Sequence changes in an antibody Fv against an SDR family oxidoreductase from Pentapetalae

The target is an SDR family NAD(P)-dependent oxidoreductase from Pentapetalae, possibly one domain of the full protein: MKCKIPIKSRHVFITGGSSGIGLALAHQAASEGARVSILARSIDKLEEARNYIQLSTGVDVAVFAADVRDYDAVSKAVEDAGPIDVLVVNQGVFVPGSWRSRD
The starting antibody Fv, with residues numbered sequentially along each chain: VH: QVQLVESGGGVVQPGRSLRLSCAASGFTLDNSRIHWVRQAPGKGLEWVAVMNTVLGTIDYVDSVKGRFTISRDNSKNTLYLQMNRLRAEDTAVYYCARLKILLIVNGVYDDDDDKPVWGQGTTVTVSS VL: DIQMTQSPSSLSASVGDRVTITCRASQGIRDYLGWYQQKPGKAPKRLIYAADDLESGVPSRFSGSGSGTEFTLTISSVQPEDFVTYYCLQTYRNPETFGGGTKVEIK
All structures and all changes in binding described here are the predictions of a computational model; none has been observed in an experiment.

The first mutant carries three replacements in VH: p.Val54Leu in CDR-H2, and p.Leu102Thr and p.Lys115Asn in CDR-H3. Val54 touches target Leu87 and Phe94. Leu102 lies against target Ile5 and Val86, while its backbone pairs with that of Asp85 and Leu87. Lys115 has no lasting contact. The mutant ranks level with the starting design, which remains the working design. Leu54 keeps Leu87 but loses Phe94, Thr102 keeps all its partners, and the binder shifts slightly on the target. Threonine is small and still partly nonpolar, which may be why it is tolerated here, although the three replacements cannot be separated.

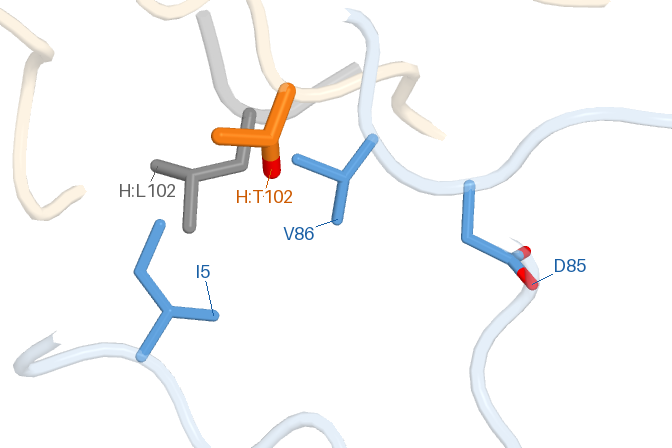
Close-up of VH p.Leu102Thr with target Ile5, Asp85 and Val86; the old side chain is gray, the new one orange and the target's residues blue. In every panel, a dashed line is a polar contact in that particular model; the text counts only contacts that most of the models share.

The second mutant has one replacement, VL p.Tyr49Glu, at a framework position beside the binding loops. Tyr49 has no steady contact with the target. Predicted binding is essentially unchanged, and the working design stays as it is. Glu49 does form a salt bridge with target Arg10, as opposite charges allow. Elsewhere, however, VH Thr57 loses target Val74 and VL Glu96 loses target Pro83, which may offset the gain.

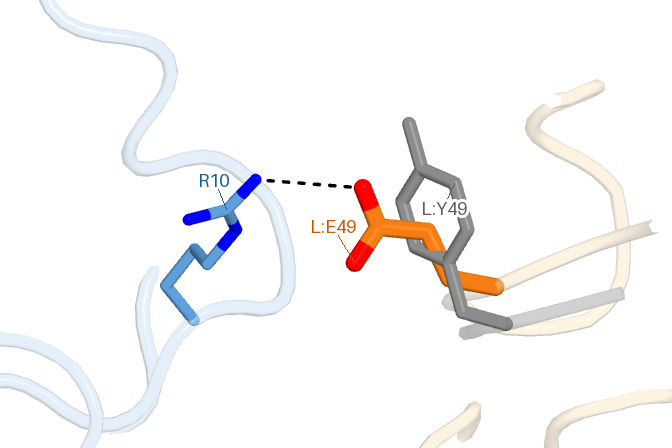
Close-up of VL p.Tyr49Glu with target Arg10.

Next comes VH p.Leu103Trp, in the middle of CDR-H3, where Leu103 rests against target Leu87. The replacement is computed to be strongly unfavorable and is not kept. The model finds no placement of the mutant that it trusts, so no new contacts can be described. Tryptophan is nonpolar enough for this surface but much bulkier than leucine, and the likely problem is a lack of room.

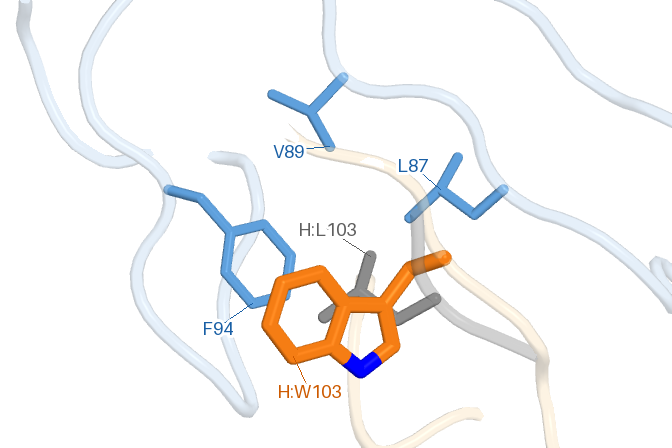
Close-up of VH p.Leu103Trp with target Leu87, Val89 and Phe94.

VH p.Asp112Leu alters a run of five aspartates late in CDR-H3. Asp112 itself has no steady contact with the target. The mutant ranks better than the starting design and becomes the working design. Leu112 makes no steady contact either; the recorded differences are a new contact between VL Asn94 and target Pro83 and the loss of the one between VH Thr57 and target Val74. These hardly explain the gain. One possibility is that removing a negative charge eases repulsion among the neighboring aspartates.

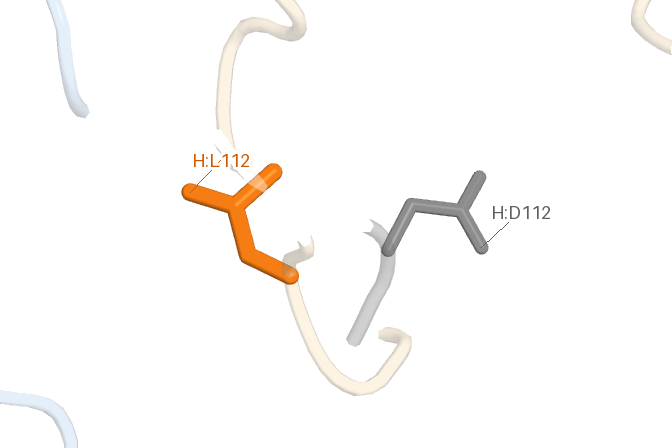
Close-up of VH p.Asp112Leu, with no target residue close enough to be drawn.

On this new background, VL p.Glu96Tyr replaces a CDR-L3 residue that sits against target Pro83. The mutant ranks far worse, and the working design is unchanged. No reliable placement emerges, so the contacts offer no explanation. Tyrosine is larger than glutamate and carries no charge, and either difference could matter.

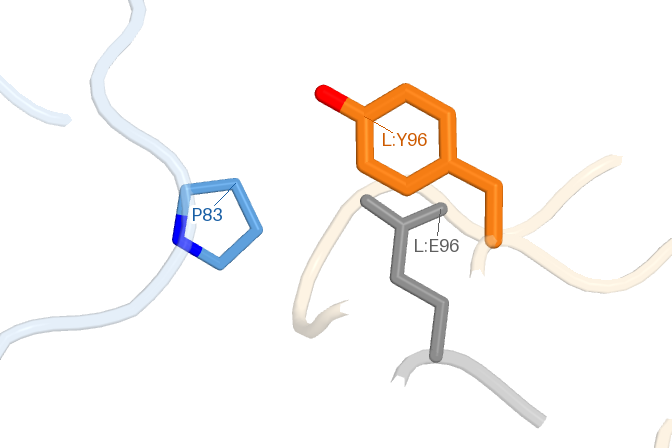
Close-up of VL p.Glu96Tyr with target Pro83.

VH p.Val54Arg returns to CDR-H2. In the working design Val54 touches target Leu87 and Phe94, and its backbone pairs with that of target Gly97. The replacement is predicted to impair binding, plainly but not drastically, and is dropped. Arg54 only grazes Leu87, and the contact with Phe94 and the backbone pairing are both gone. A long, charged side chain is probably a poor match for this nonpolar patch.

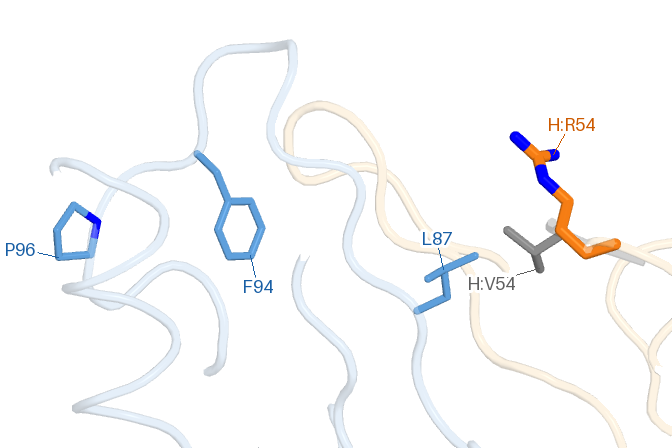
Close-up of VH p.Val54Arg with target Leu87, Phe94 and Pro96.

The next mutant combines VH p.Thr53Tyr in CDR-H2, VH p.Leu102Lys in CDR-H3 and VL p.Tyr92Gln in CDR-L3. Thr53 comes only marginally near target Gly97. Leu102 lies on target Val86 and pairs through its backbone with Asp85 and Leu87. Tyr92 lies against target Arg35 and also reaches it with a backbone hydrogen bond. Together the replacements are computed to be highly unfavorable, and none is carried forward. The model gives no dependable arrangement. Lysine would bring a charge to nonpolar Val86, a plausible cost, but the separate contributions remain unknown.

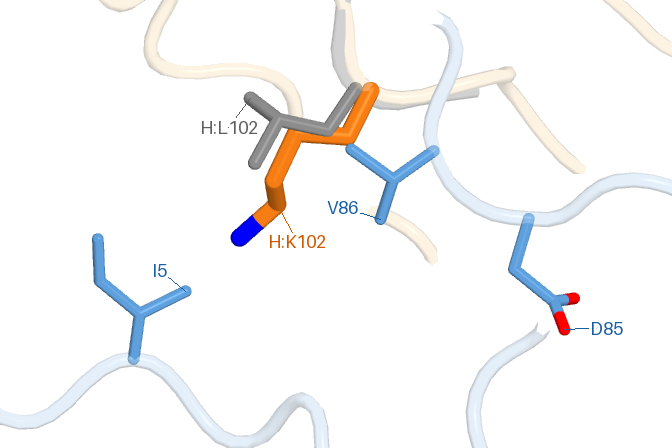
Close-up of VH p.Leu102Lys with target Ile5, Asp85 and Val86.

VL p.Tyr92Glu tests Tyr92 alone, starting from the same packing and backbone hydrogen bond to target Arg35. Predicted binding falls sharply, and the working design stands. This happens even though Glu92 keeps the backbone hydrogen bond and adds a salt bridge with Arg35. The aromatic packing is lost, and VL Tyr32 gives up its contacts with target Arg10 and its hydrogen bond to the backbone of Arg35. The new charge pair apparently does not make up for the missing ring.

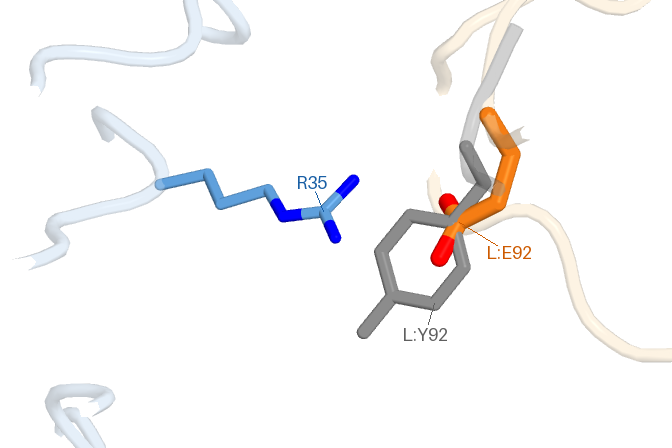
Close-up of VL p.Tyr92Glu with target Arg35.

Three replacements follow: VH p.Arg33Lys in CDR-H1, VH p.Thr53Val in CDR-H2 and VL p.Tyr49Gln in the framework. Arg33 lies on target Pro83, forms a salt bridge with target Asp85, and hydrogen-bonds through its side chain to the backbone of Ile84. Thr53 is only marginally near Gly97, and Tyr49 now touches target Arg10. The mutant ranks far worse and is set aside. Lys33 stays only loosely near Pro83 and Ile84, without the salt bridge, and Val53 and Gln49 make only slight contact. The binder also shifts, and CDR-H2 loses several contacts. Lysine keeps the positive charge but has fewer hydrogen-bonding groups than arginine, which may contribute.

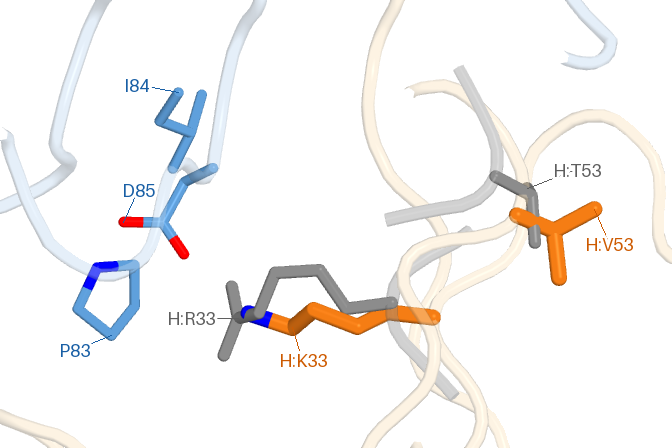
Close-up of VH p.Arg33Lys and p.Thr53Val with target Pro83, Ile84 and Asp85.

The next mutant joins VH p.Leu99Gly and p.Asp114Phe, both in CDR-H3, with VL p.Tyr32Thr in CDR-L1. Leu99 has no steady target contact. Asp114 forms a salt bridge with target Arg10. Tyr32 rests on target Ser9, Arg10 and Arg35, and its side chain hydrogen-bonds to the backbone of the two arginines. The combination is predicted to improve binding, and all three replacements enter the working design. Phe114 now packs against Arg10, while Thr32 hardly reaches Ser9. VH Leu112 gains target Pro6, and VL Asp53 gains a salt bridge with target Lys8. Nonpolar contact around Arg10 and Pro6 may compensate for what Tyr32 gives up, but the gain belongs to the set.

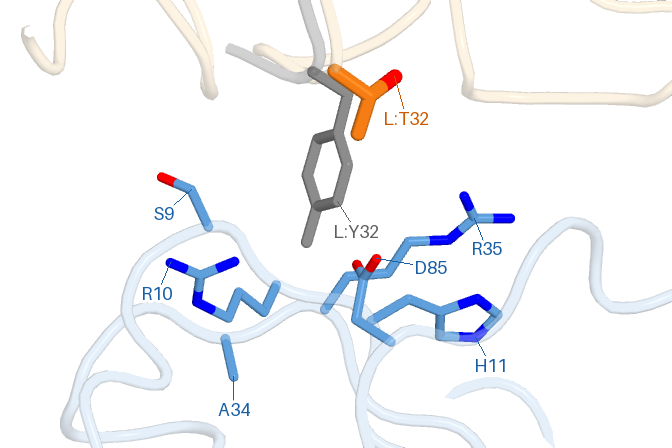
Close-up of VL p.Tyr32Thr with target Ser9, Arg10, His11, Ala34, Arg35 and Asp85.

VH p.Phe114Ser then changes one of those new residues by itself, removing the phenylalanine that packs on target Arg10. The mutant ranks far worse, and Phe114 stays. Ser114 has no steady contact with the target. Serine is small and polar, so it probably cannot replace the broad surface of the ring.

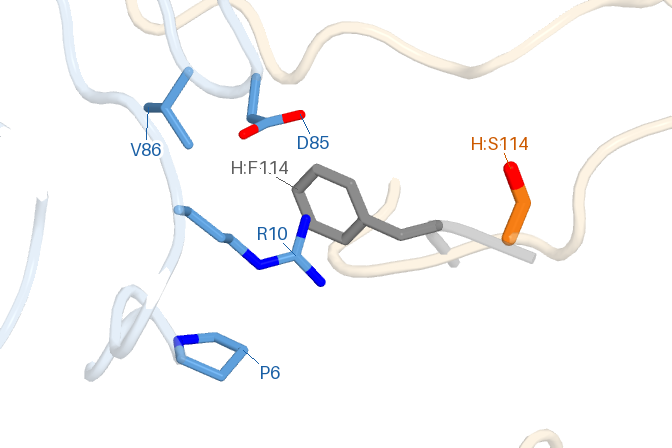
Close-up of VH p.Phe114Ser with target Pro6, Arg10, Asp85 and Val86.

Another triple mutant holds VH p.Leu55Phe in CDR-H2, VH p.Leu102Asn in CDR-H3 and VL p.Asp31Tyr in CDR-L1. Leu55 touches target Val78, Leu87 and Trp99. Leu102 has Ile5 and Val86 beside it and its usual backbone pairing, and Asp31 hydrogen-bonds to Ser9. The set is computed to be very unfavorable and is rejected. With no trustworthy placement, the cause cannot be assigned. Polar asparagine against Ile5 and Val86 is one candidate, and the added bulk at the other two positions is another.

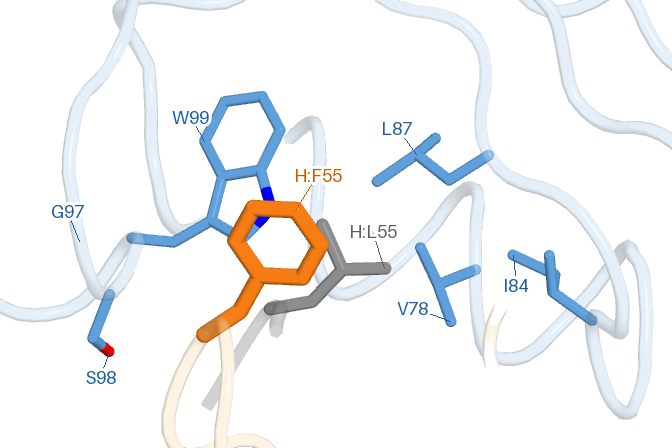
Close-up of VH p.Leu55Phe, laid onto the earlier design's pose, with target Val78, Ile84, Leu87, Gly97, Ser98 and Trp99.

VH p.Leu55Ile and p.Gly56Arg, neighbors in CDR-H2, are next combined with VL p.Asp53Gln in CDR-L2. Leu55 has the same three partners as before, Gly56 makes a backbone hydrogen bond to target Tyr71, and Asp53 holds its salt bridge with Lys8. The mutant ranks about equal to the working design, which is retained. Ile55 keeps Val78 and takes up a backbone hydrogen bond to Tyr71, but loses Leu87 and Trp99. Arg56 and Gln53 make only slight contact, while VL Tyr49 gains contact with Arg10. Isoleucine is as nonpolar as leucine, which may help to limit the cost.

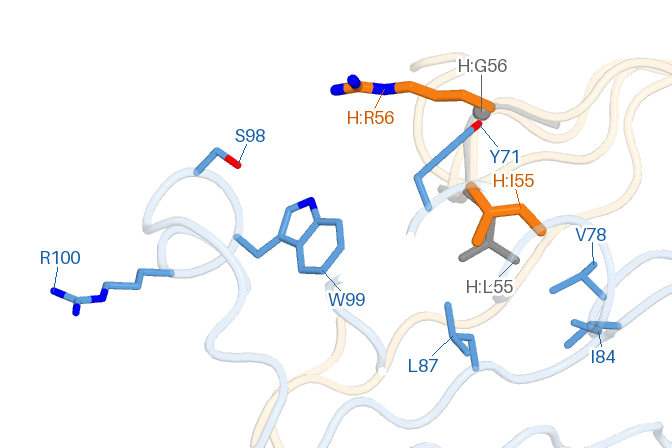
Close-up of VH p.Leu55Ile and p.Gly56Arg with target Tyr71, Val78, Ile84, Leu87, Ser98, Trp99 and Arg100.

VH p.Gly56Asp examines the glycine alone, again starting from its backbone hydrogen bond to target Tyr71. The prediction shows no real change, and the working design keeps Gly56. Asp56 stays only loosely near Tyr71, and Leu55 loses Trp99. The hydrogen bond therefore seems to contribute little by itself.

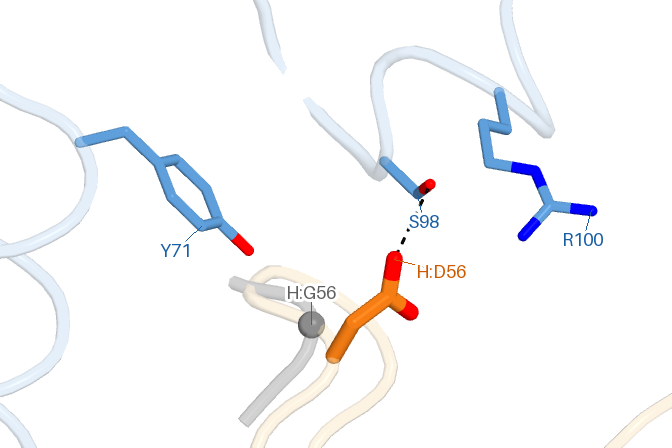
Close-up of VH p.Gly56Asp with target Tyr71, Ser98 and Arg100.

The following mutant has VH p.Leu55Gly in CDR-H2, VH p.Ile101Val in CDR-H3 and VL p.Asn94His in CDR-L3. Leu55 still touches Val78, Leu87 and Trp99, whereas Ile101 and Asn94 make only marginal contact. Predicted binding is much poorer, and the working design is unchanged. Gly55 loses all three partners and the binder shifts, although His94 now packs on Pro83 and VH Val54 reaches Val78. Glycine has no side chain to cover the nonpolar patch, the likeliest source of the loss, though not an isolated one.

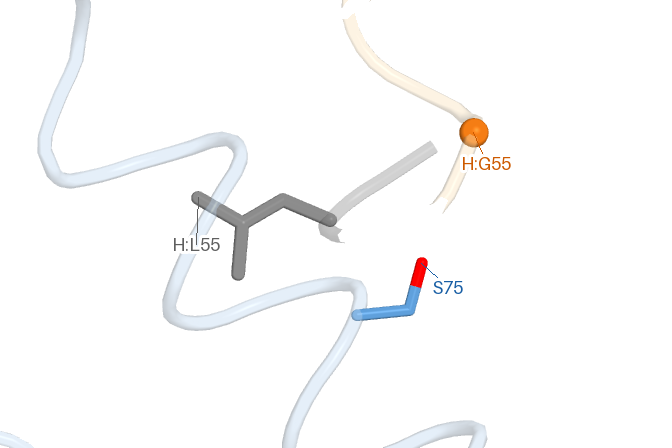
Close-up of VH p.Leu55Gly, with the old binder laid onto the new pose, and target Ser75.

VH p.Tyr109Met alters a CDR-H3 residue that packs on target Ile5. This single replacement ranks far worse and is not adopted. Met109 still touches Ile5, but nearby VH Ile104 loses Val86 and VH Leu112 loses Ile5. Methionine is nonpolar but more flexible than an aromatic ring, so it may support the surrounding loop less well.

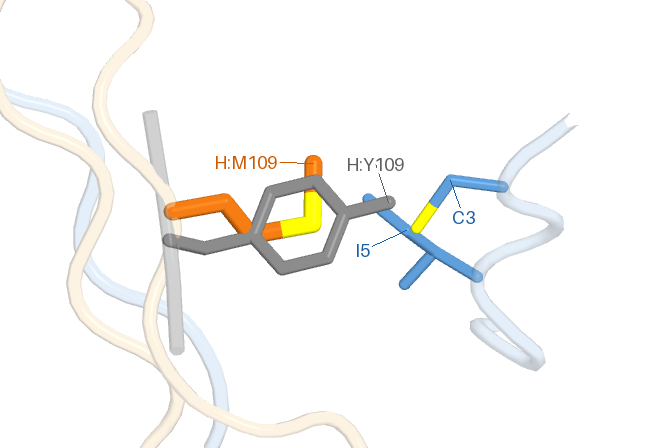
Close-up of VH p.Tyr109Met with target Cys3 and Ile5.

VL p.Tyr49Glu appears again, now on a background with Phe114 and Thr32. Here Tyr49 only skims target Arg10. The mutant is predicted to bind better than its parent and becomes the working design. Glu49 forms a salt bridge with Arg10, and Phe114 gains Pro6, while VL Asp53 loses Lys8. In the starting design, where the same replacement made no difference, Asp114 already paired with Arg10; with that aspartate gone, a new negative charge may be worth more.

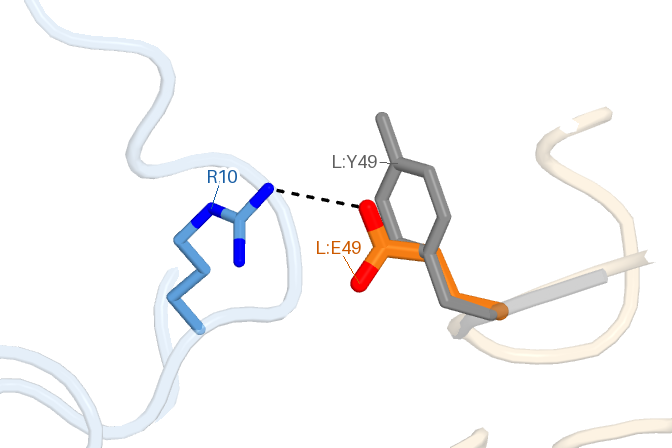
Close-up of VL p.Tyr49Glu with target Arg10.

The next mutant unites VH p.Leu102Trp and p.Asn106Asp in CDR-H3 with VL p.Thr91Tyr in CDR-L3. Leu102 lies on Val86 with its backbone paired to Asp85 and Leu87, Asn106 pairs through its backbone with Val89, and Thr91 is only marginally near Pro83. The set is computed to be severely unfavorable, and the working design stands. Trp102 packs on Ile5 and Val86, both backbone pairings survive, and the Asp106 side chain even hydrogen-bonds to the backbone of Gln91. But Leu112 loses Ile5 and Pro6, and Phe114 loses Pro6. The bulky tryptophan may crowd them out, although the other replacements could contribute.

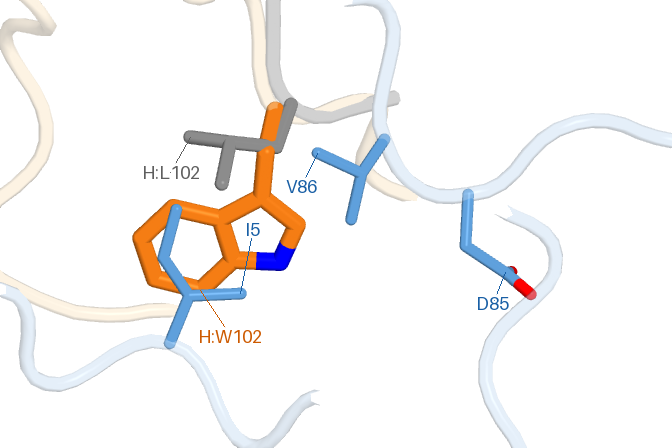
Close-up of VH p.Leu102Trp with target Ile5, Asp85 and Val86.

The best design overall is therefore the one with VH Gly99, Leu112 and Phe114 and VL Thr32 and Glu49, and it ranks far better than the start: VH: QVQLVESGGGVVQPGRSLRLSCAASGFTLDNSRIHWVRQAPGKGLEWVAVMNTVLGTIDYVDSVKGRFTISRDNSKNTLYLQMNRLRAEDTAVYYCARGKILLIVNGVYDDLDFKPVWGQGTTVTVSS VL: DIQMTQSPSSLSASVGDRVTITCRASQGIRDTLGWYQQKPGKAPKRLIEAADDLESGVPSRFSGSGSGTEFTLTISSVQPEDFVTYYCLQTYRNPETFGGGTKVEIK

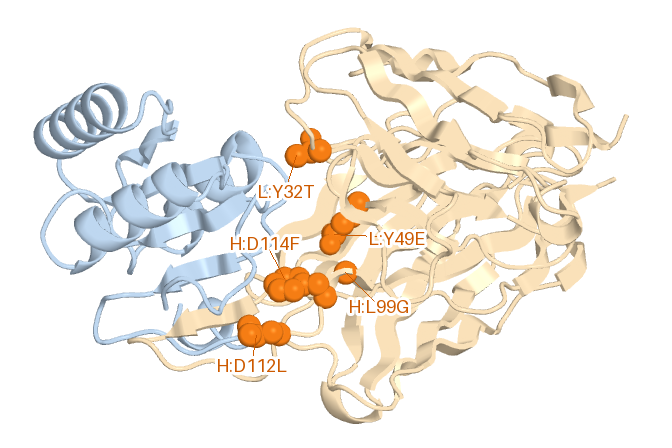
The whole final complex, with the target pale blue, the binder pale orange and the side chains that differ from the start shown as orange spheres.

Taken together, the predictions favor a binder whose CDR-H3 pairs its backbone with the target strand at Asp85, Leu87 and Val89 and covers the strand with nonpolar side chains of moderate size. Leu103 suits its place and tryptophan does not. At VH 102, threonine is tolerated in company, while every set containing lysine, asparagine or tryptophan fares far worse, so leucine is the safe choice. Tyr109 should stay aromatic. Leu112 is favorable, and in the final model it touches Ile5 and Pro6.

In CDR-H2, position 54 favors a small nonpolar residue over arginine. Position 55 favors leucine, with isoleucine apparently acceptable; the sets with glycine or phenylalanine do badly. Position 56 is permissive. VH Arg33 is best kept for Asp85 and the backbone of Ile84, although its replacement by lysine was never tested alone.

Target Arg10 favors an aromatic side chain at VH 114 together with a negative charge at VL 49; serine at 114 is strongly unfavorable in that setting. Target Arg35 favors the ring of VL Tyr92, and a salt bridge from glutamate is no substitute. VL Glu96 should not become tyrosine, even though its own contact with Pro83 seems dispensable. The main things to avoid are charge against the nonpolar strand, oversized side chains in the middle of CDR-H3, and the assumption that an added salt bridge or hydrogen bond will repay lost packing.